# Editing a minibinder against a Motilimonas glycoside hydrolase

Our target is a glycoside hydrolase family 108 protein from Motilimonas, possibly a single domain of it.

Target sequence: MNKDLLLNYHPAFQAAMLWLGPIEGGYVNDPDDPGGETQFGISKRAYPNLDIANLTQAQAVRIYHRDYWKAAYCHELPDALAIVMFDAAVNHGVSIAKLILQNALKVKPDGKIGPITLAAARQTDTAQLVSAYLLRRGRRYARIVAKRQRSQKYLEGWFNRLDLLLPFTWQYL

Starting binder: MDLVEEAFDNFDFNYRVLLKQLRRNARRGNRKEKRKARKSFLRLMRILFIFVSIVIEADLRRRRR

Folding the sequences together gives this model.
């Protein structure tokens, strides 16, 4: 990834982008894939009006910052938590990432990151909240598999990611 | 919040789901499918144990501060 593209962004966003590594995904156009063209992890299905084949790395960084980092309110969270929140937003969706945060904080899980949720996040020890967030994420995986047995094939990858992500965030406490 | 208790609850919840799936596969699979299901179960249990262990160890270090 061209790291110079990240220099003007908050250090936590830089760390999260390097951790996630979406720019390493490259261009793929599998006609059997319902998502369609994909470059840098950004798909035609998600962005039907975007010229995926000609998407630049700089454009991709702007999309991740606008539609994931800011949309999930990562810019309002302590660094280690912001990284975990961003990872969840990209891998599972912004709405899901917000619900996991609210569940971990034990505030109303309405999916709306307002003053009550932000105050609770800032008043909770960040290391504890990061661990609580990832435990709630892991519990969600079990619920997915309980509803849809076929999803069991993803559990190994999902938990392997949590095992790596948690210690990674310790650098940003 | 009691992170140690939550970590054990997380392990237990995932364990019960995986065991239920293993029992289903044992009823319906041939010998090869049953062996694959058992191997997958054991691999997932190890990964879950690692996750819970990292959470617990991190929490114990925090308490000592």
């Amino acid at each position: 990834m061209n790291k110079d593209l990240l220099l003007n962004y908050h250090p936590a966003f830089q760390a999260a982008m390097l951790w996630l590594g979406p720019i390493e995904g490259g261009y793929v156009n599998d006609p059997d894939d319902p998502g369609g063209e994909t470059q840098f992890g950004i798909s035609k299905r998600a962005y039907p009006n975007l010229d995926i084949a000609n998407l630049t790395q700089a454009q991709a960084v702007r999309i991740y910052h606008r539609d994931y980092w800011k949309a999930a309110y990562c810019h309002e969270l302590p660094d280690a938590l912001a990284i975990v929140m961003f990872d969840a937003a990209v891998n599972h969706g912004v709405s899901i990432a917000k619900l996991i945060l609210q569940n971990a904080l034990k505030v109303k899980p309405d999916g709306k990151i307002g003053p009550i949720t932000l105050a609770a996040a800032r008043q909770t020890d960040t290391a504890q909240l990061v661990s609580a967030y990832l435990l709630r994420r892991g519990r969600r995986y079990a619920r997915i598999v309980a509803k849809r047995q076929r999803s069991q094939k993803y559990l190994e990858g999902w938990f392997n990611r949590l095992d790596l992500l948690l210690p990674f965030t310790w650098q940003y406490l | 919040m009691d992170l140690v208790e939550e970590a054990f609850d997380n392990f237990d919840f995932n364990y019960r789901v995986l065991l239920k799936q293993l029992r289903r596969n044992a009823r319906r699979g041939n010998r090869k499918e049953k062996r694959k299901a058992r191997k997958s179960f054991l691999r997932l249990m190890r990964i879950l144990f690692i996750f819970v262990s990292i959470v617990i160890e991190a929490d114990l270090r925090r308490r000592r501060r």

All the structures and binding effects we discuss are computed predictions, not measurements.

## Trial 1: M1P and F13Y

We begin with the binder edits M1P and F13Y, and the predicted effect is strongly negative. In the starting design, our baseline, M1 touches target Q128 and A132, while F13, in the first helix, lies against target R139, A142 and R143. The variant cannot be placed reliably on the target. Tyrosine's hydroxyl may be awkward to accommodate, but we cannot separate the edits.

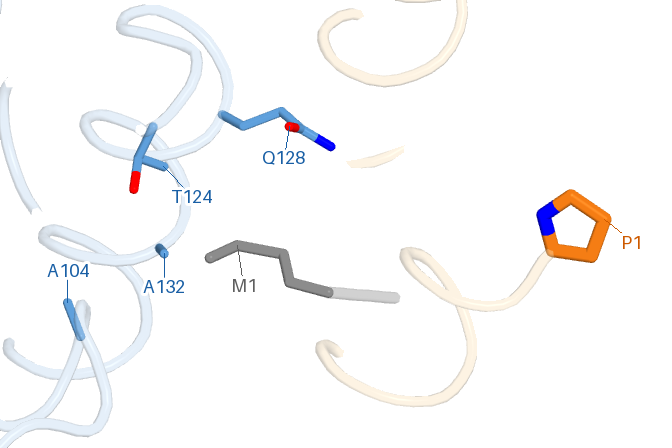
M1P laid onto the baseline pose, with the old side chain gray, the new one orange, and target A104, T124, Q128 and A132 blue. Dashes in these pictures mark polar contacts in a single prediction; some don't hold up in repeat predictions, and the text doesn't count them.

## Trial 2: V55L and R62H

For V55L with R62H, the predicted effect is sharply negative. Both sit in the binder's second helix, V55 against target L135 and R62 against target Q128. No dependable binding arrangement emerges. Leucine may reach too far for valine's space, or histidine not far enough to replace arginine.

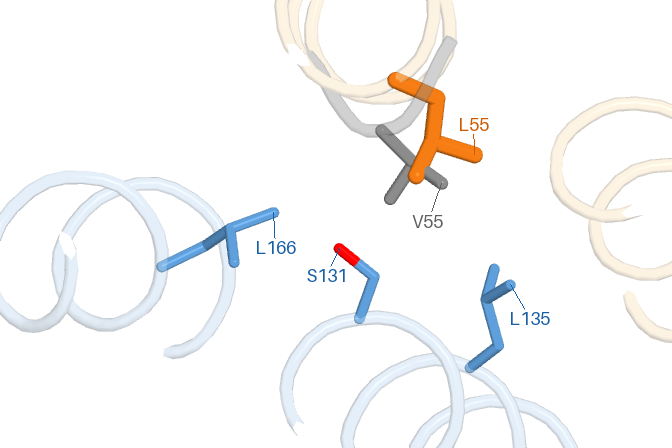
V55L overlaid on the baseline pose, near target S131, L135 and L166.

## Trial 3: V55W and R62T

At the same positions, V55W and R62T have a large negative predicted effect. We cannot tell whether the contacts with target L135 and Q128 survive, since the pose is uncertain. Enlarging position 55 and shortening position 62 are again both plausible causes.

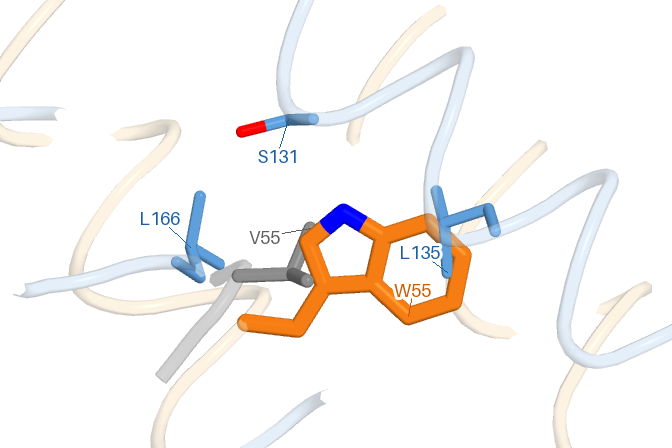
V55W superimposed on the baseline pose, beside target S131, L135 and L166.

## Trial 4: A7P and R62I

Next come A7P and R62I, whose predicted effect is strongly negative. Binder A7 touches target L135 from within the first helix, where proline would remove a backbone hydrogen bond donor. Isoleucine also takes away the polar tip near target Q128. Either might explain why the variant finds no convincing fit.

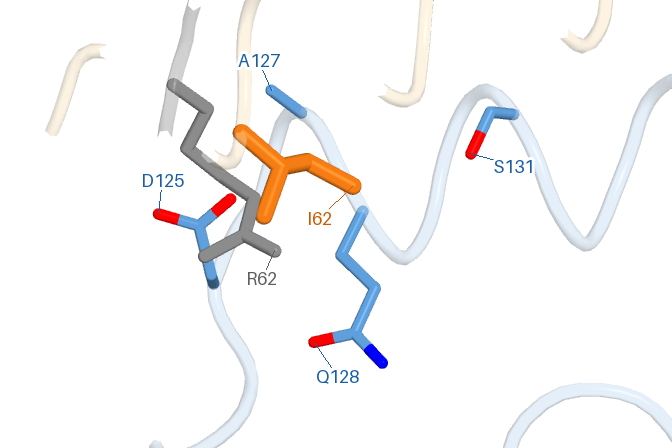
R62I with target D125, A127, Q128 and S131.

## Trial 5: S40I, I47L and F51L

Combining S40I, I47L and F51L gives a heavily negative predicted effect. In the baseline's second helix, S40 grazes target Q152, I47 meets target E156 and F159, and F51 nestles among target L134, L135, F159 and L162. The variant has no trustworthy pose, and the old contacts don't identify the cause.

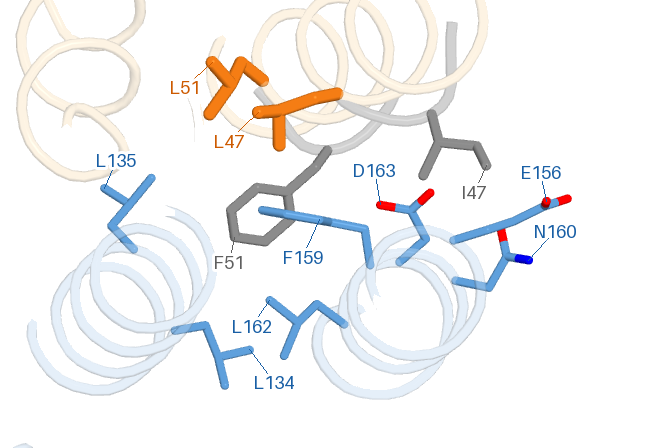
F51L and I47L placed on the baseline pose, among target L134, L135, E156, F159, L162 and D163.

## Trial 6: F13R, V17Q and N25Q

With F13R, V17Q and N25Q, the predicted effect is again strongly negative. Binder V17 covers target A142, V145 and A146, and binder N25 hydrogen bonds to target Q149. The variant's placement is unresolved. Glutamine at 17 probably suits that nonpolar patch poorly, and arginine at 13 may be repelled by target R139 and R143.

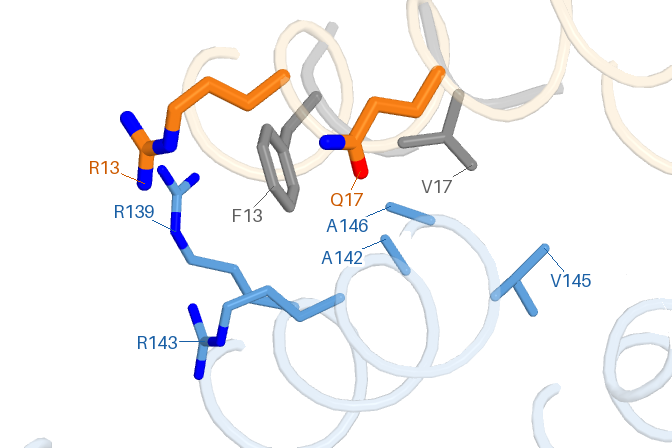
F13R and V17Q mapped onto the baseline pose, facing target R139, A142, R143, V145 and A146.

## Trial 7: L3F and N10D

Now take L3F and N10D, where the predicted effect is strongly positive. Binder L3 touches target Q128, S131 and A132; phenylalanine trades S131 for T124. Binder N10 hydrogen bonds to the backbone of target L135, whereas aspartate forms salt bridges with target R136 and R139.

The pose shifts too. Binder Q21 and N25 gain hydrogen bonds to target Q152, while binder M1 and A7 lose their earlier contacts. Placing an acid beside these arginines is a likely source of the gain, though the ring may contribute. Both edits enter the baseline.

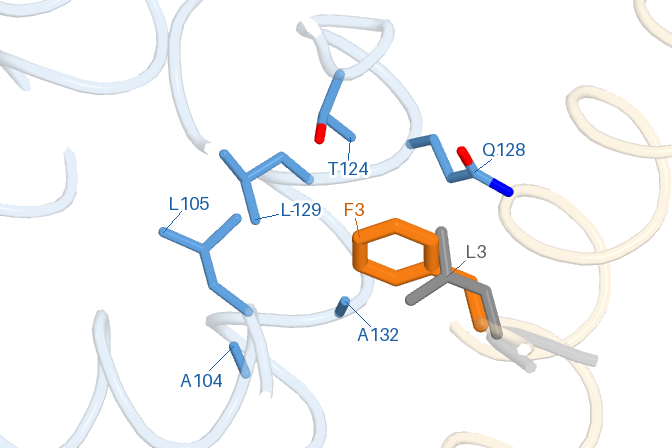
L3F, with the old binder laid onto the new pose, near target T124, Q128, L129 and A132.

## Trial 8: F3I and I47R

The pair F3I and I47R has a strongly negative predicted effect. Isoleucine at 3 gives up target T124 for S131. Binder I47 rests against target F159 and D163; arginine keeps F159 and adds salt bridges to target E156 and D163, plus a hydrogen bond to target N160.

Those look attractive, but the pose moves, and binder E6, D10 and V17 lose packing against target K106, R136 and V145, respectively. New polar contacts may not repay what is disturbed elsewhere.

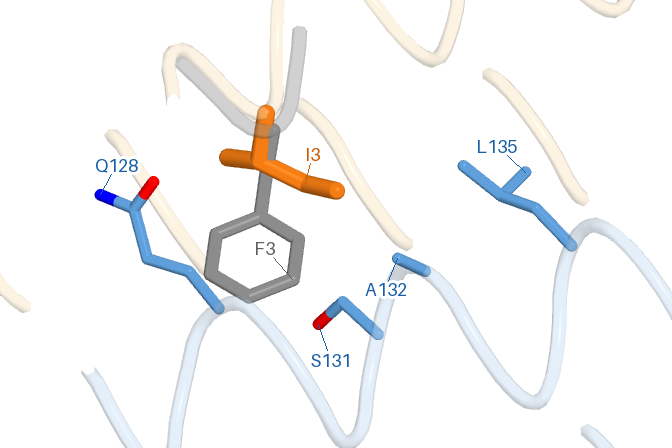
F3I, with the old binder overlaid on the new pose, beside target Q128, S131, A132 and L135.

## Trial 9: F3A, Q21E and R24L

For F3A, Q21E and R24L together, the predicted effect is steeply negative. Alanine removes the ring against target T124, Q128 and A132. Glutamate cannot donate a hydrogen bond to target Q152 as binder Q21 can, and leucine cannot replace binder R24's hydrogen bond to target Q149. With no reliable pose, we can only suspect that the losses add up.

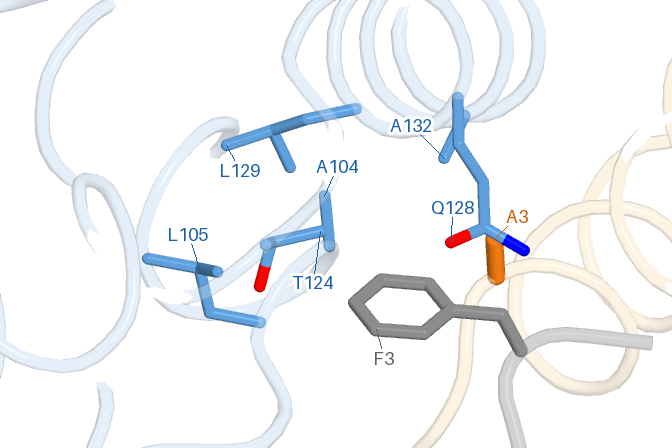
F3A set onto the baseline pose, near target T124, Q128, L129 and A132.

## Trial 10: E6A and I54P

A large negative predicted effect follows E6A and I54P. Binder E6 forms salt bridges with target K106 and R136, and binder I54 leans on target S131 and L166. No credible complex is modelled. Alanine removes the charge, but proline inside the second helix seems the greater hazard.

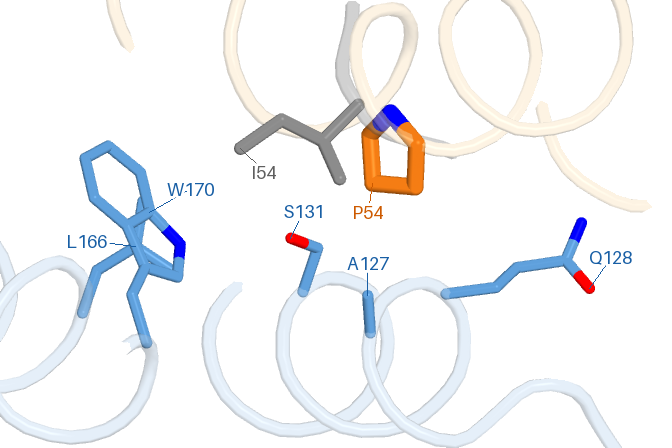
I54P laid onto the baseline pose, among target A127, S131, L166 and W170.

## Trial 11: R43K and V52P

When we make R43K and V52P, the predicted effect is strongly negative. Binder R43 hydrogen bonds to target N160, and binder V52 touches target L135. The variant's position is uncertain. Lysine preserves the charge, so a helix distorted by proline is the likelier explanation.

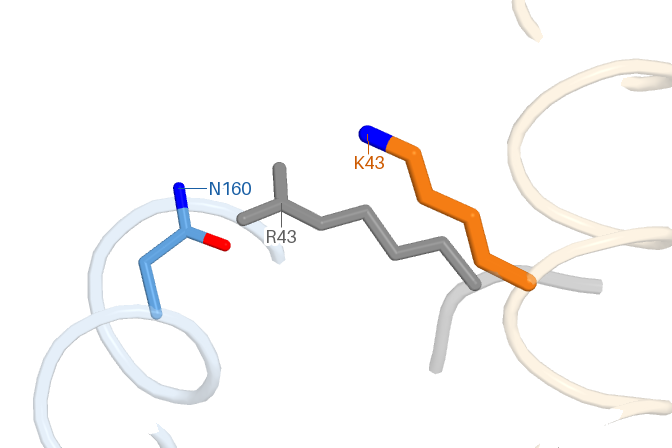
R43K overlaid on the baseline pose, next to target N160.

## Trial 12: F3H and L48F

F3H and L48F bring a sharply negative predicted effect. Histidine puts a smaller, more polar ring where binder F3 meets target T124, Q128 and A132, and phenylalanine adds bulk where binder L48 meets target F159. Crowding at 48 is one possibility, but there is no dependable pose to check.

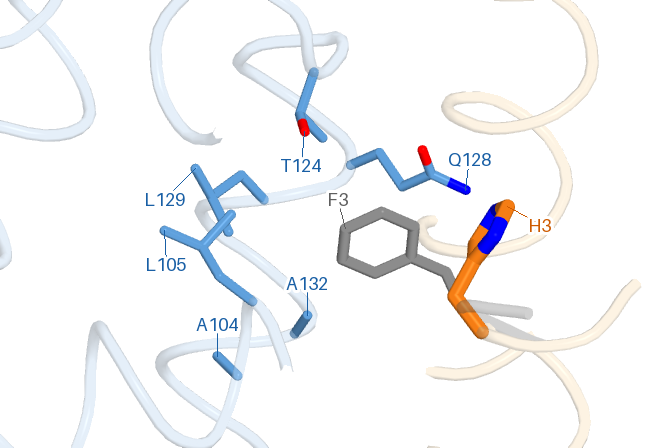
F3H superimposed on the baseline pose, near target T124, Q128, L129 and A132.

## Trial 13: N14M and R62K

Turning to N14M and R62K, we find that the predicted effect is positive. Binder N14 only brushes target L135, G138, R139, A142 and F159, while methionine settles against them all. Lysine keeps arginine's hydrogen bond to target Q128. Backbone hydrogen bonds also appear between binder D9 and target R139, and between binder F51 and target S131.

Filling this largely nonpolar hollow plausibly explains the gain, although neither edit is tested alone. We carry both forward.

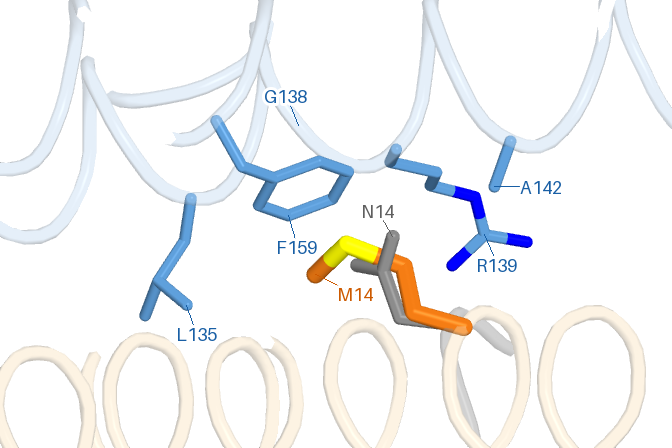
N14M among target L135, G138, R139, A142 and F159.

## Trial 14: F3N, E6A and K62Q

With F3N, E6A and K62Q, the predicted effect is about neutral. Asparagine at 3 leaves target T124, L129 and A132, but keeps Q128 and hydrogen bonds to target K106. Alanine at 6 loses the salt bridges to target K106 and R136. Glutamine at 62 still hydrogen bonds to target Q128.

So neither the ring nor that glutamate appears indispensable, perhaps because the new hydrogen bond compensates. This also points toward the proline in trial 10. The baseline stays.

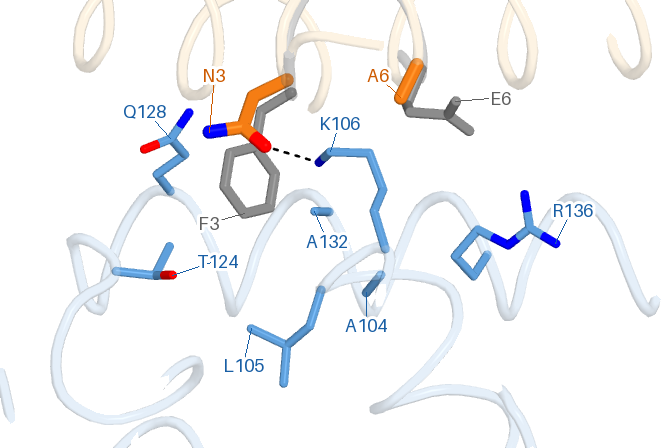
F3N and E6A near target K106, T124, Q128, A132 and R136.

## Trial 15: A7V and V17Y

The predicted effect of A7V and V17Y is strongly negative. In the baseline, A7 just skims target L135, and V17 fits against target A142 and V145. Both replacements are larger and may crowd the first helix off the target, though the variant's pose is too uncertain to tell.

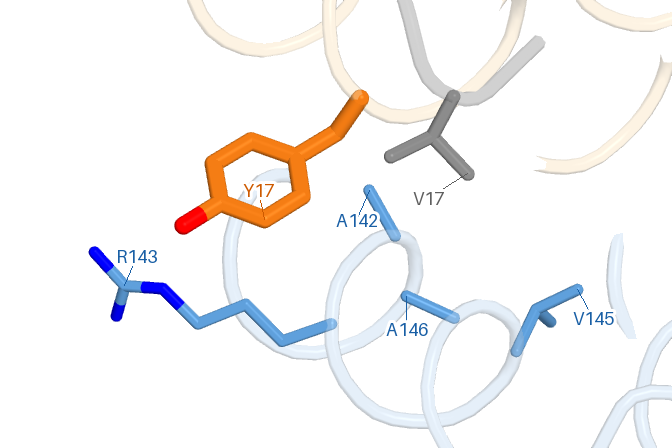
V17Y facing target A142, R143, V145 and A146.

## Trial 16: M14I, L44I and F51L

Here we make M14I, L44I and F51L, and the predicted effect is positive. Isoleucine at 14 keeps target G138, R139 and A142 but releases L135 and F159. Position 44 still meets target L155 and F159. Leucine at 51 retains target L134, L135 and L166, loses L162 and D163, and touches S131 without the earlier backbone hydrogen bond. Elsewhere, binder M1 gains target K106 and binder I54 gains target A127.

The contacts don't clearly explain the gain; the helices may simply seat better. Notice that F51L also appears in trial 5, so its value may depend on its surroundings. All three edits join the baseline.

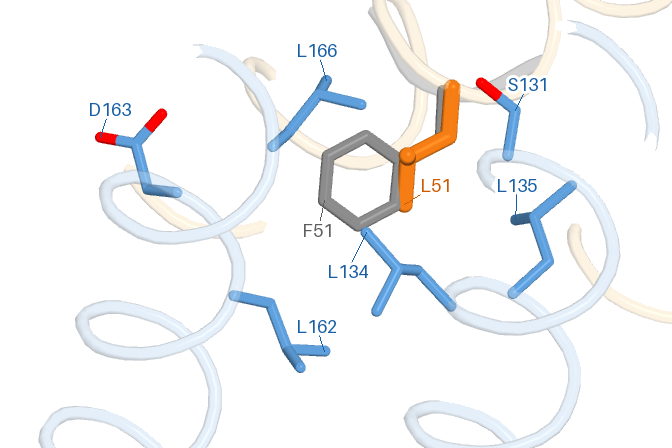
F51L among target S131, L134, L135, L162, D163 and L166.

## Trial 17: M1P, N25Q and A58V

For M1P, N25Q and A58V, the predicted effect is essentially neutral. Proline at 1 keeps target K106 but loses L105. Glutamine at 25 preserves the hydrogen bond to target Q152, and valine at 58 adds target D125 to alanine's contact with Q128. Meanwhile, binder Q21 loses its hydrogen bond to target Q152, and binder I54 leaves target A127. These small exchanges seem to cancel, and we keep the baseline.

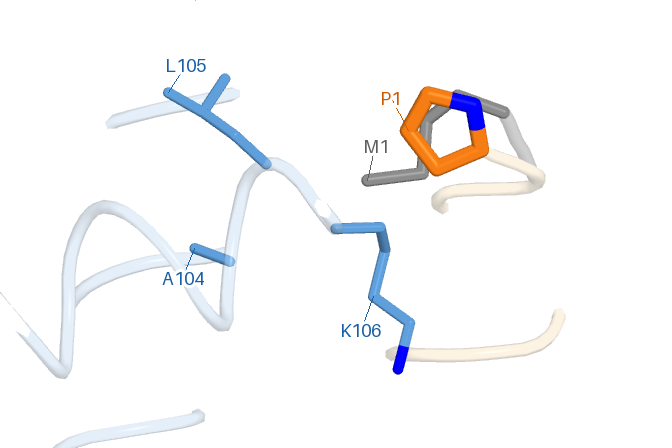
M1P beside target A104, L105 and K106.

## The resulting design

The best design comes from trial 16 and carries L3F, N10D, N14I, L44I, F51L and R62K. Its interface is modelled with confidence, and the predicted effect relative to the start is strongly positive.

Final binder: MDFVEEAFDDFDFIYRVLLKQLRRNARRGNRKEKRKARKSFLRIMRILFILVSIVIEADLRKRRR

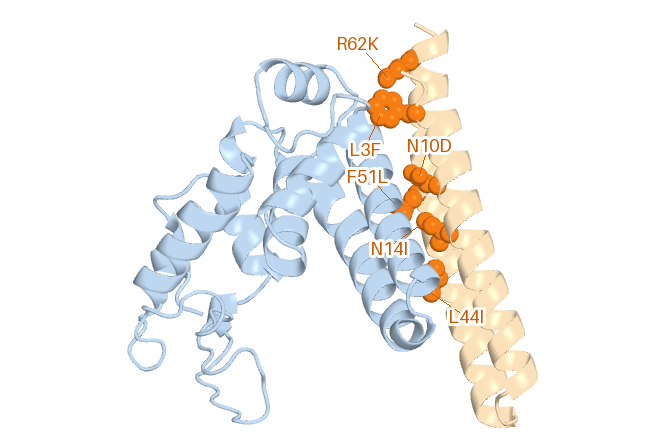
The whole final complex, with the target pale blue, the binder pale orange, and side chains that differ from the start as orange spheres.

## What this target wants

The predictions favor a nonpolar core spread over both binder helices. In the first, F13, isoleucine or methionine at 14, and a compact V17 cover the target stretch from G138 to V145. In the second, I44 and I47 meet target F159, while L51, V52, I54 and V55 cover the surface around target S131, L135 and L166.

Around that core, they favor matched polar partners. An acid at binder position 10 pairs with target R136 and R139, and binder R43, R46 and R61 pair with target E156, D163 and D125, respectively. Binder Q21, R24 and N25 hydrogen bond around target Q149 and Q152, and position 62 suits a long, polar side chain that reaches target Q128. Binder positions 1, 3, 6 and 58 allow some variation in the right combinations.

Since every trial combines edits, the cautions are inferences. The predictions argue against proline within either helix, extra bulk at binder positions 7, 17, 48 and 55, more polar replacements at 13 and 17, and new salt bridges that come at the cost of the existing fit.